Scientist: A tryptophan sits on a helix of our target, a DUF3892 domain-containing protein from Leucobacter, and an 86-residue minibinder lies against it.

The target: MMSIEITHVRYGSTPKSEQTISQVQWRDTASNASGEMGKHALIVWLESQKGAAFVGDGAARSSVDVVQASPKYVRARGSAAGAATLTELPEF

The starting binder: DIRQIIRKIRRLIQNFQQQAQQAPQQQREQFETIIDFLQMYLNFIQSDGGDNVENYDELIYFLETSNIDSPFARLLIRRLRRYRRQ

Backbone model:
């Protein structure tokens, strides 16, 4: 199964936050595959397909998880100081 | 044959795009989610990552669990189950 890097975010409303991310750009680090997807497809992929996603690299790398809120959203979770977050990514 | 899988995925995407254009907003989001997921697999298959695909069990699982009532989806599932990379 693919492990994808999230490289860019698009916000669907204000304020710009994890809750308002509407789309992401992604790439596969093991191939030249890349693309875009909406947050709902990303959530489906993370919850039901045993997929993995992350942001950042090296010691800053954070996994991307689903937050079980109403509505659901995605969040980067890392334990290191300076751990990468989704809201630090460039917009597209 | 991977080309036939690609054509079937593209046909299914086109079918959902047409349905999304006709759908109410809430139903449209469901179709767009399916389209996005199929497009992700299409991009992967058409990349050099496609050479490493041994089977399509995850895509089959997605199609089966998405409650898709489409003969195109059933044909795609059948084709994906027969696929084996050596």
């Amino acid at each position: 199964m693919m492990s994808i890097e999230i490289t860019h975010v698009r916000y669907g409303s204000t304020p710009k936050s994890e809750q308002t991310i509407s789309q992401v750009q992604w790439r596969d680090t093991a191939s030249n595959a890349s693309g875009e997807m909406g947050k709902h497809a990303l959530i489906v992929w993370l919850e039901s397909q045993k997929g993995a996603a992350f942001v950042g690299d090296g010691a800053a790398r954070s996994s991307v998880d689903v937050v079980q809120a109403s509505p659901k959203y995605v969040r980067a979770r890392g334990s290191a100081a300076g751990a990468a977050t989704l809201t630090e990514l460039p917009e597209f | 044959d991977i080309r036939q899988i690609i054509r079937k995925i593209r046909r299914l995407i086109q079918n959902f795009q047409q349905q999304a254009q006709q759908a109410p907003q809430q139903q449209r989001e469901q179709f767009e989610t399916i389209i996005d997921f199929l497009q992700m697999y299409l991009n992967f298959i058409q990349s050099d990552g496609g050479d490493n695909v041994e089977n399509y069990d995850e895509l089959i699982y997605f199609l089966e669990t998405s409650n898709i009532d489409s003969p195109f989806a059933r044909l795609l599932i059948r084709r994906l189950r027969r696929y084996r990379r050596q």

Colleague: That is the target's Trp45. All structures and outcomes here are computed predictions, with nothing measured. Each trial mutates the baseline, the best binder so far.

Scientist: First is F62Q. Phe62, on the binder's third helix, touches the target's Val44.

Colleague: It is predicted to impair binding severely. No reliable pose emerges, perhaps because a polar amide covers valine poorly.

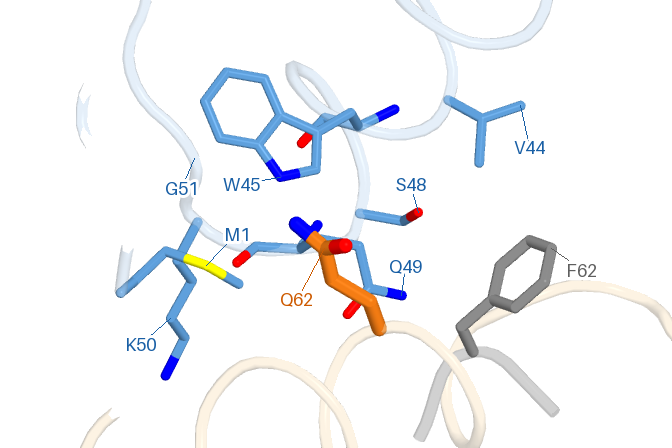
F62Q overlaid on the baseline pose near target Val44 and Trp45, with the old side chain gray, the new orange and target residues blue. Only one of the repeated predictions is pictured each time, with dashes for its possible hydrogen bonds; the discussion ignores those that don't recur across predictions.

Scientist: Y41I+S47I, on the second helix? Tyr41 has no consistent partner, while Ser47 meets the target's loop at Asn32 and Ala33.

Colleague: Expect these to hurt badly. The placement becomes uncertain. Isoleucine may crowd the loop, but either mutation could be responsible.

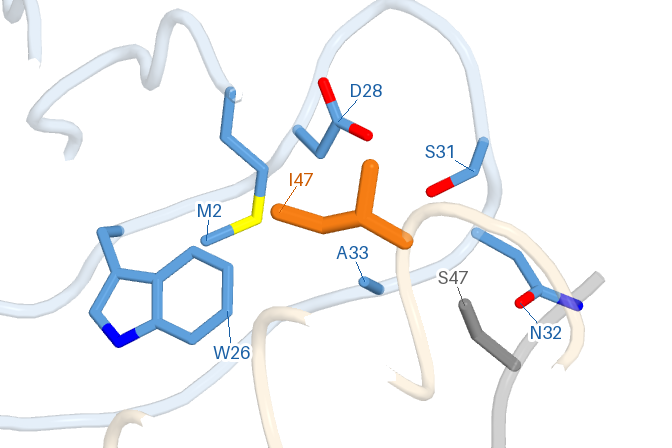
S47I overlaid on the baseline pose by target Asn32 and Ala33.

Scientist: What about F37Q+F44Y? Phe37 rests on the target's Trp45 and Gln49, and Phe44 on its Met2 and Ala33.

Colleague: Predicted binding is heavily impaired, with no dependable pose. Both add polarity against largely nonpolar surface, a plausible cost.

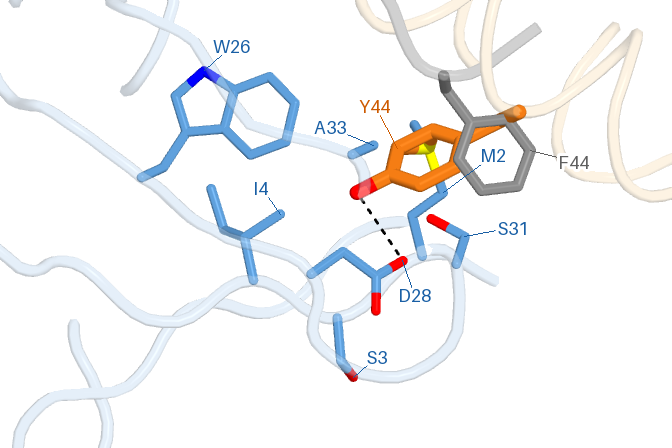
F44Y near target Met2, Trp26 and Ala33.

Scientist: And F44I alone, replacing that ring on the target's Met2 and Ala33?

Colleague: That is predicted to improve binding greatly and becomes the baseline. Ile44 keeps both partners and adds the target's Trp26 and Asp28, although binder Asp48 loses a hydrogen bond. A compact, branched side chain seems to fit closer to the strands.

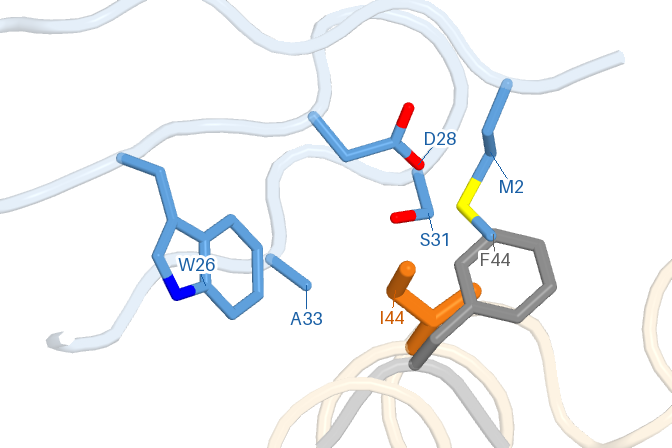
F44I beside target Met2, Trp26, Asp28 and Ala33.

Scientist: Next, M40R+Y61F. Met40 lies among the target's Trp26, Met37 and Trp45, and Tyr61 touches its Gln49.

Colleague: The pair is expected to hurt substantially, leaving no credible pose. I suspect the charge in that greasy patch, though arginine isn't tested alone.

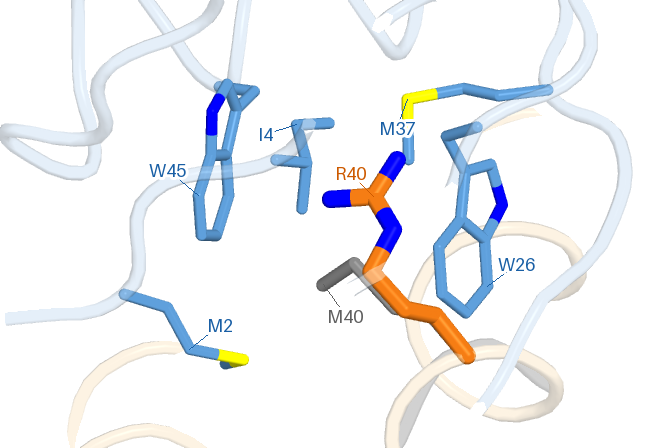
M40R overlaid on the baseline pose among target Trp26, Met37 and Trp45.

Scientist: S47A+S66N? Ser47 now contacts the target's Ser31 and Ala33, and Ser66 grazes its Gln49.

Colleague: Predicted binding is essentially unchanged, so the baseline stays. Ala47 keeps only Ala33, and Asn66 remains marginal. Neither hydroxyl appears essential.

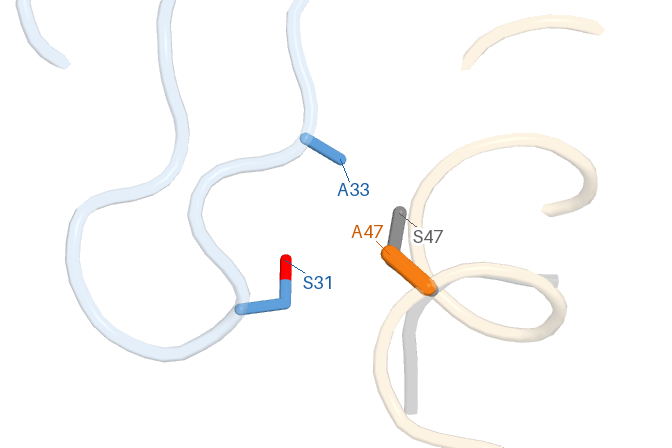
S47A next to target Ser31 and Ala33.

Scientist: Then D36P+S66M. Ser66 is peripheral, while Asp36 touches the target's Met37 and Ala41 and hydrogen-bonds to its Gly38 backbone.

Colleague: These should hurt considerably, and the model can't settle on a pose. Proline would lose that bond and could kink the helix, though methionine may contribute.

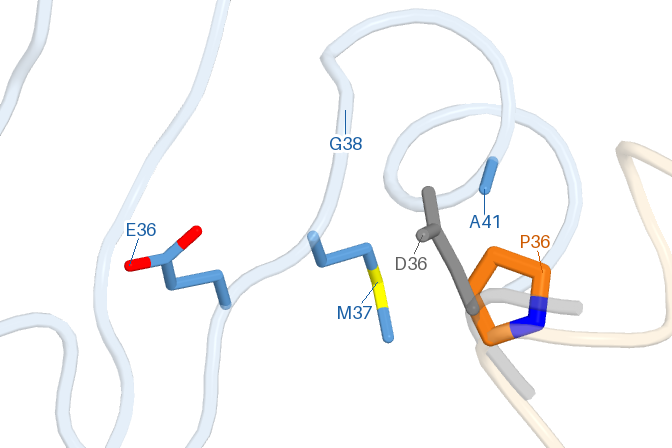
D36P near target Met37, Gly38 and Ala41.

Scientist: D36T+Y61N changes the same aspartate, plus the tyrosine on the target's Gln49.

Colleague: A large impairment of binding is predicted, without a trustworthy pose. Threonine may be too short to replace the carboxylate at the target's Gly38, but the two effects are entangled.

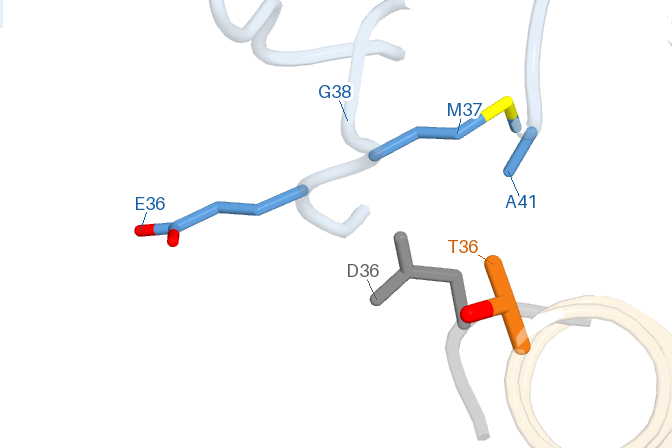
D36T near target Met37, Gly38 and Ala41.

Scientist: How about T33D+I44L? Thr33 sits on the target's Ala41 and Val44, and Ile44 on its Met2, Trp26, Asp28 and Ala33.

Colleague: They are expected to hurt a great deal. Asp33 hydrogen-bonds to the target's His40 and Ala41 backbone but leaves Val44, while Leu44 loses Trp26. The new bonds apparently can't repay the lost packing.

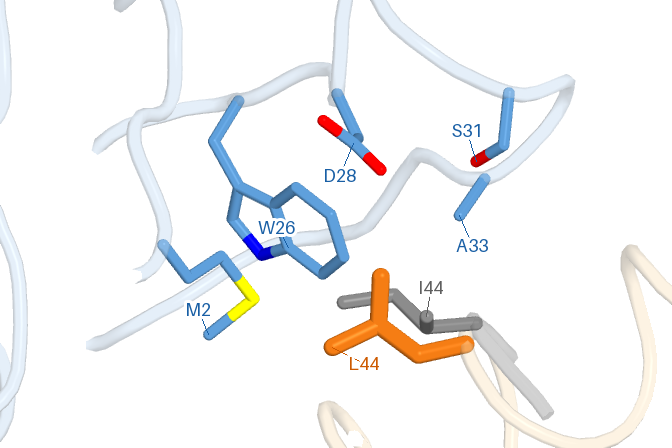
I44L beside target Met2, Trp26 and Asp28.

Scientist: I9S? Ile9, in the binder's first helix, has no regular contact with the target.

Colleague: It is predicted to impair binding sharply. Ser9 makes no contact either, though binder Thr65 loses a hydrogen bond to the target's Gln49. The interface explains little; serine might weaken the binder's own fold.

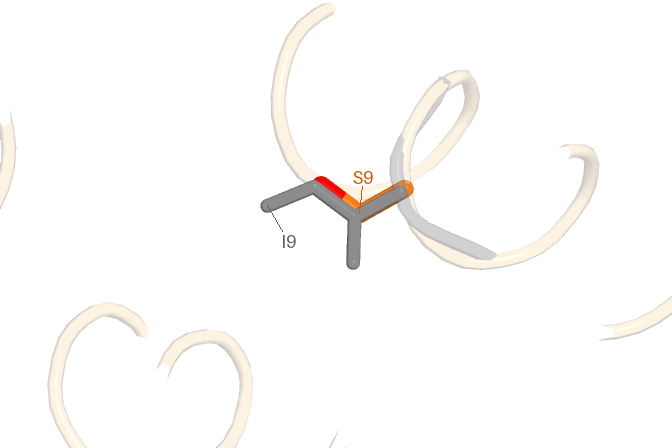
I9S, with no target residue close enough to draw.

Scientist: Now F37L+S47A. Phe37 currently spans the target's Ala41, Val44, Trp45 and Gln49, and Ser47 meets its Ser31 and Ala33.

Colleague: Predicted binding improves greatly, and both join the baseline. Leu37 trades the target's Gln49 for Met37, making its surroundings more hydrophobic, and Ala47 retains Ala33. The earlier neutral pair containing S47A points toward leucine, without isolating it.

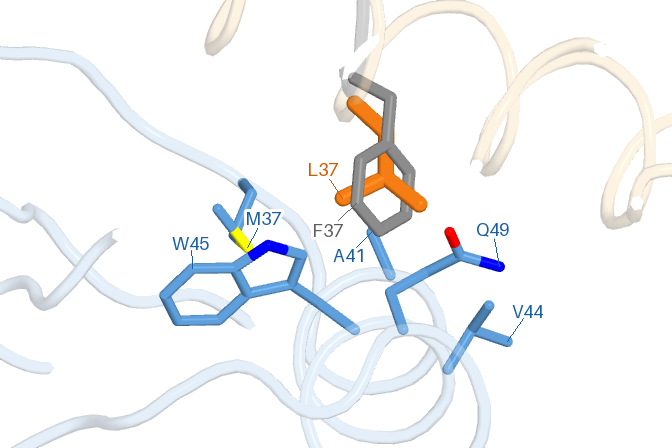
F37L among target Met37, Ala41, Val44 and Trp45.

Scientist: E29R+N55Q? Glu29 now only brushes the target's His40, and Asn55 touches its Met2.

Colleague: That combination is expected to hurt markedly. Arg29 hydrogen-bonds to His40, but Gln55 nearly leaves Met2 and the binder shifts. The longer side chains may disturb its seating.

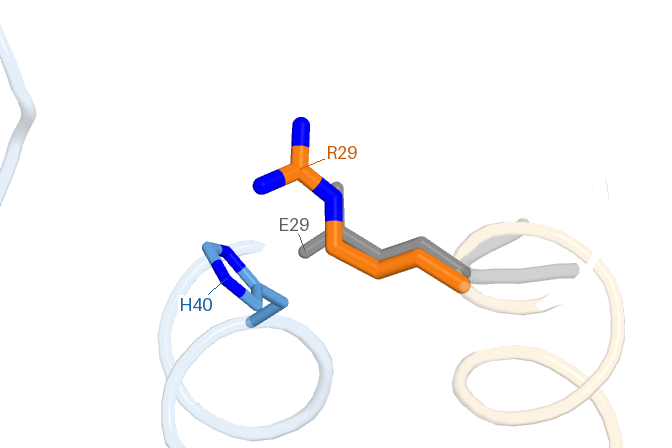
E29R beside target His40.

Scientist: What does Y61N do alone, removing the ring against the target's Gln49?

Colleague: It makes no appreciable difference to predicted binding and isn't kept. Asn61 hydrogen-bonds to Gln49, perhaps replacing the packing. That casts suspicion on D36T earlier, albeit on a different baseline.

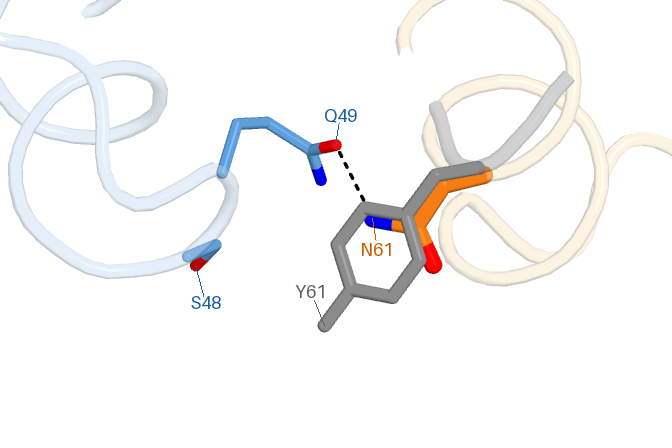
Y61N near target Ser48 and Gln49.

Scientist: L37V? Leu37 touches the target's Met37, Ala41, Val44 and Trp45.

Colleague: Valine is predicted to impair binding. It reaches only Ala41, and the third helix loses its contacts with the target's Gln49. Binder Tyr41 gains a hydrogen bond to Trp45, but valine seems too short to fill the space.

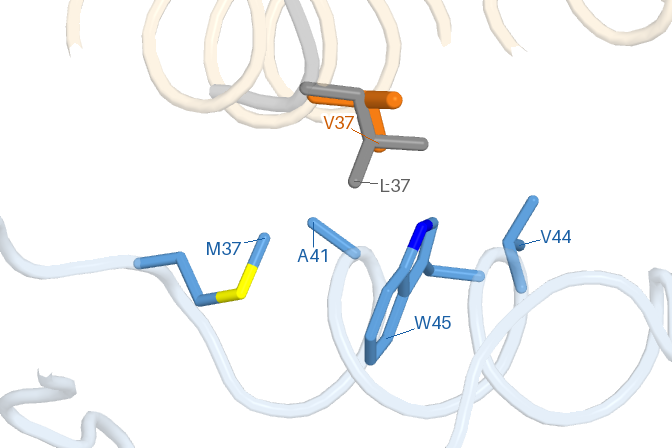
L37V facing target Met37, Ala41, Val44 and Trp45.

Scientist: Consider D36I+N43F. Asp36 bonds to the target's Gly38 backbone, and Asn43 to its Ser34 backbone while touching Trp26.

Colleague: Predicted binding is severely impaired, and no pose is convincing. Neither new side chain can hydrogen-bond, which could leave those backbone groups covered but unsatisfied.

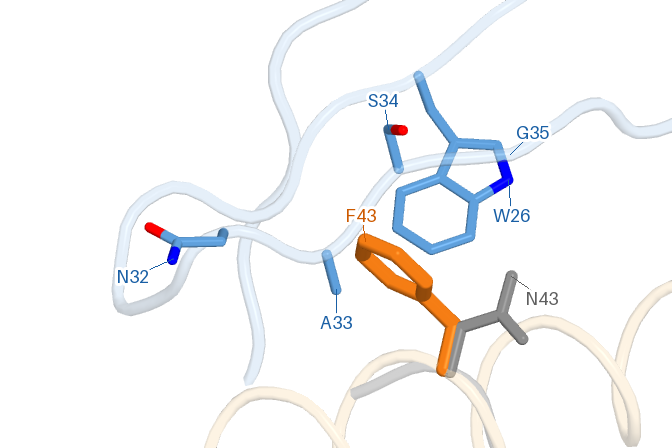
N43F overlaid on the baseline pose near target Trp26 and Ser34.

Scientist: R28V+L38T? Both sit on the second helix without steady target contacts.

Colleague: They are expected to help, and both enter the baseline. Neither gains a partner, but binder Met40 reaches the target's Ile4, and Tyr41 packs against and hydrogen-bonds to its Trp45. Other contacts go, including binder Leu37 with target Met37. The effect looks indirect, and I can't assign it to either mutation.

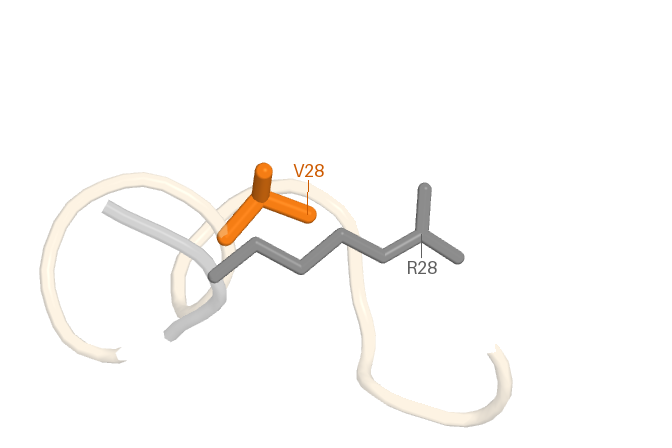
R28V, with no target residue near enough to show.

Scientist: And I44M? Ile44 now rests on the target's Met2 and Trp26.

Colleague: Methionine is expected to hurt. It keeps both and adds the target's Asp28, but binder Met40, Tyr41 and Phe62 lose packing on the target's Ile4, Trp45 and Val44, respectively. The longer chain may nudge its neighbors out of place.

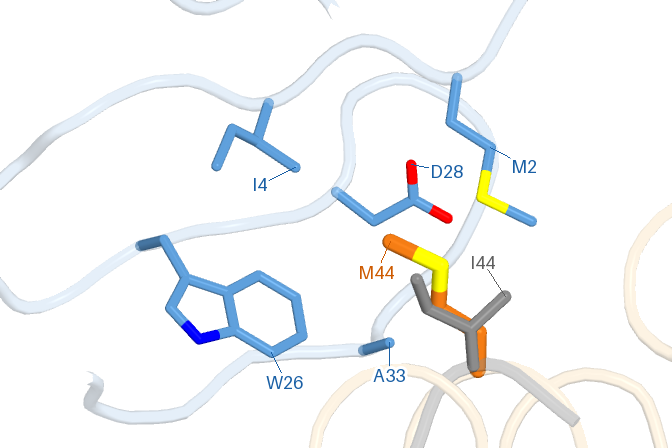
I44M near target Met2, Trp26 and Asp28.

Scientist: Which design comes out best overall?

Colleague: The one carrying R28V+F37L+L38T+F44I+S47A. It is predicted to bind far better than the start, with a confidently modelled interface.

Its sequence: DIRQIIRKIRRLIQNFQQQAQQAPQQQVEQFETIIDLTQMYLNIIQADGGDNVENYDELIYFLETSNIDSPFARLLIRRLRRYRRQ

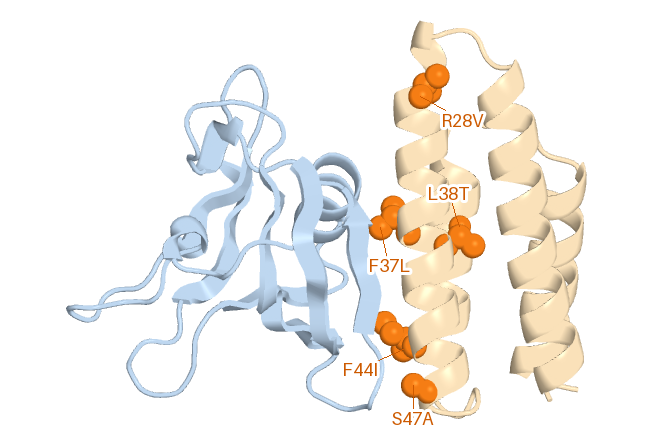
The final complex, with the target pale blue, the binder pale orange and side chains that differ from the start as orange spheres.

Scientist: So what does this target want?

Colleague: The predictions favor a hydrophobic face along the binder's second helix. Leu37 covers the target's Ala41, Val44 and Trp45, Met40 reaches both tryptophans, and Ile44 fits against Met2 and Trp26. Shape matters: leucine beats valine at 37, and isoleucine beats phenylalanine and methionine at 44. Binder Tyr41 and Phe62 add aromatic packing on the target's Trp45.

Around that core, they favor keeping binder Asp36 and Asn43 for hydrogen bonds to the target's backbone, Thr33 for packing, and a small residue at 47, though this evidence comes from paired mutations. Position 61 tolerates asparagine. They argue against polar or charged replacements at binder positions 37, 40 and 62, against serine for Ile9 away from the interface, and against gaining a hydrogen bond at the expense of packing.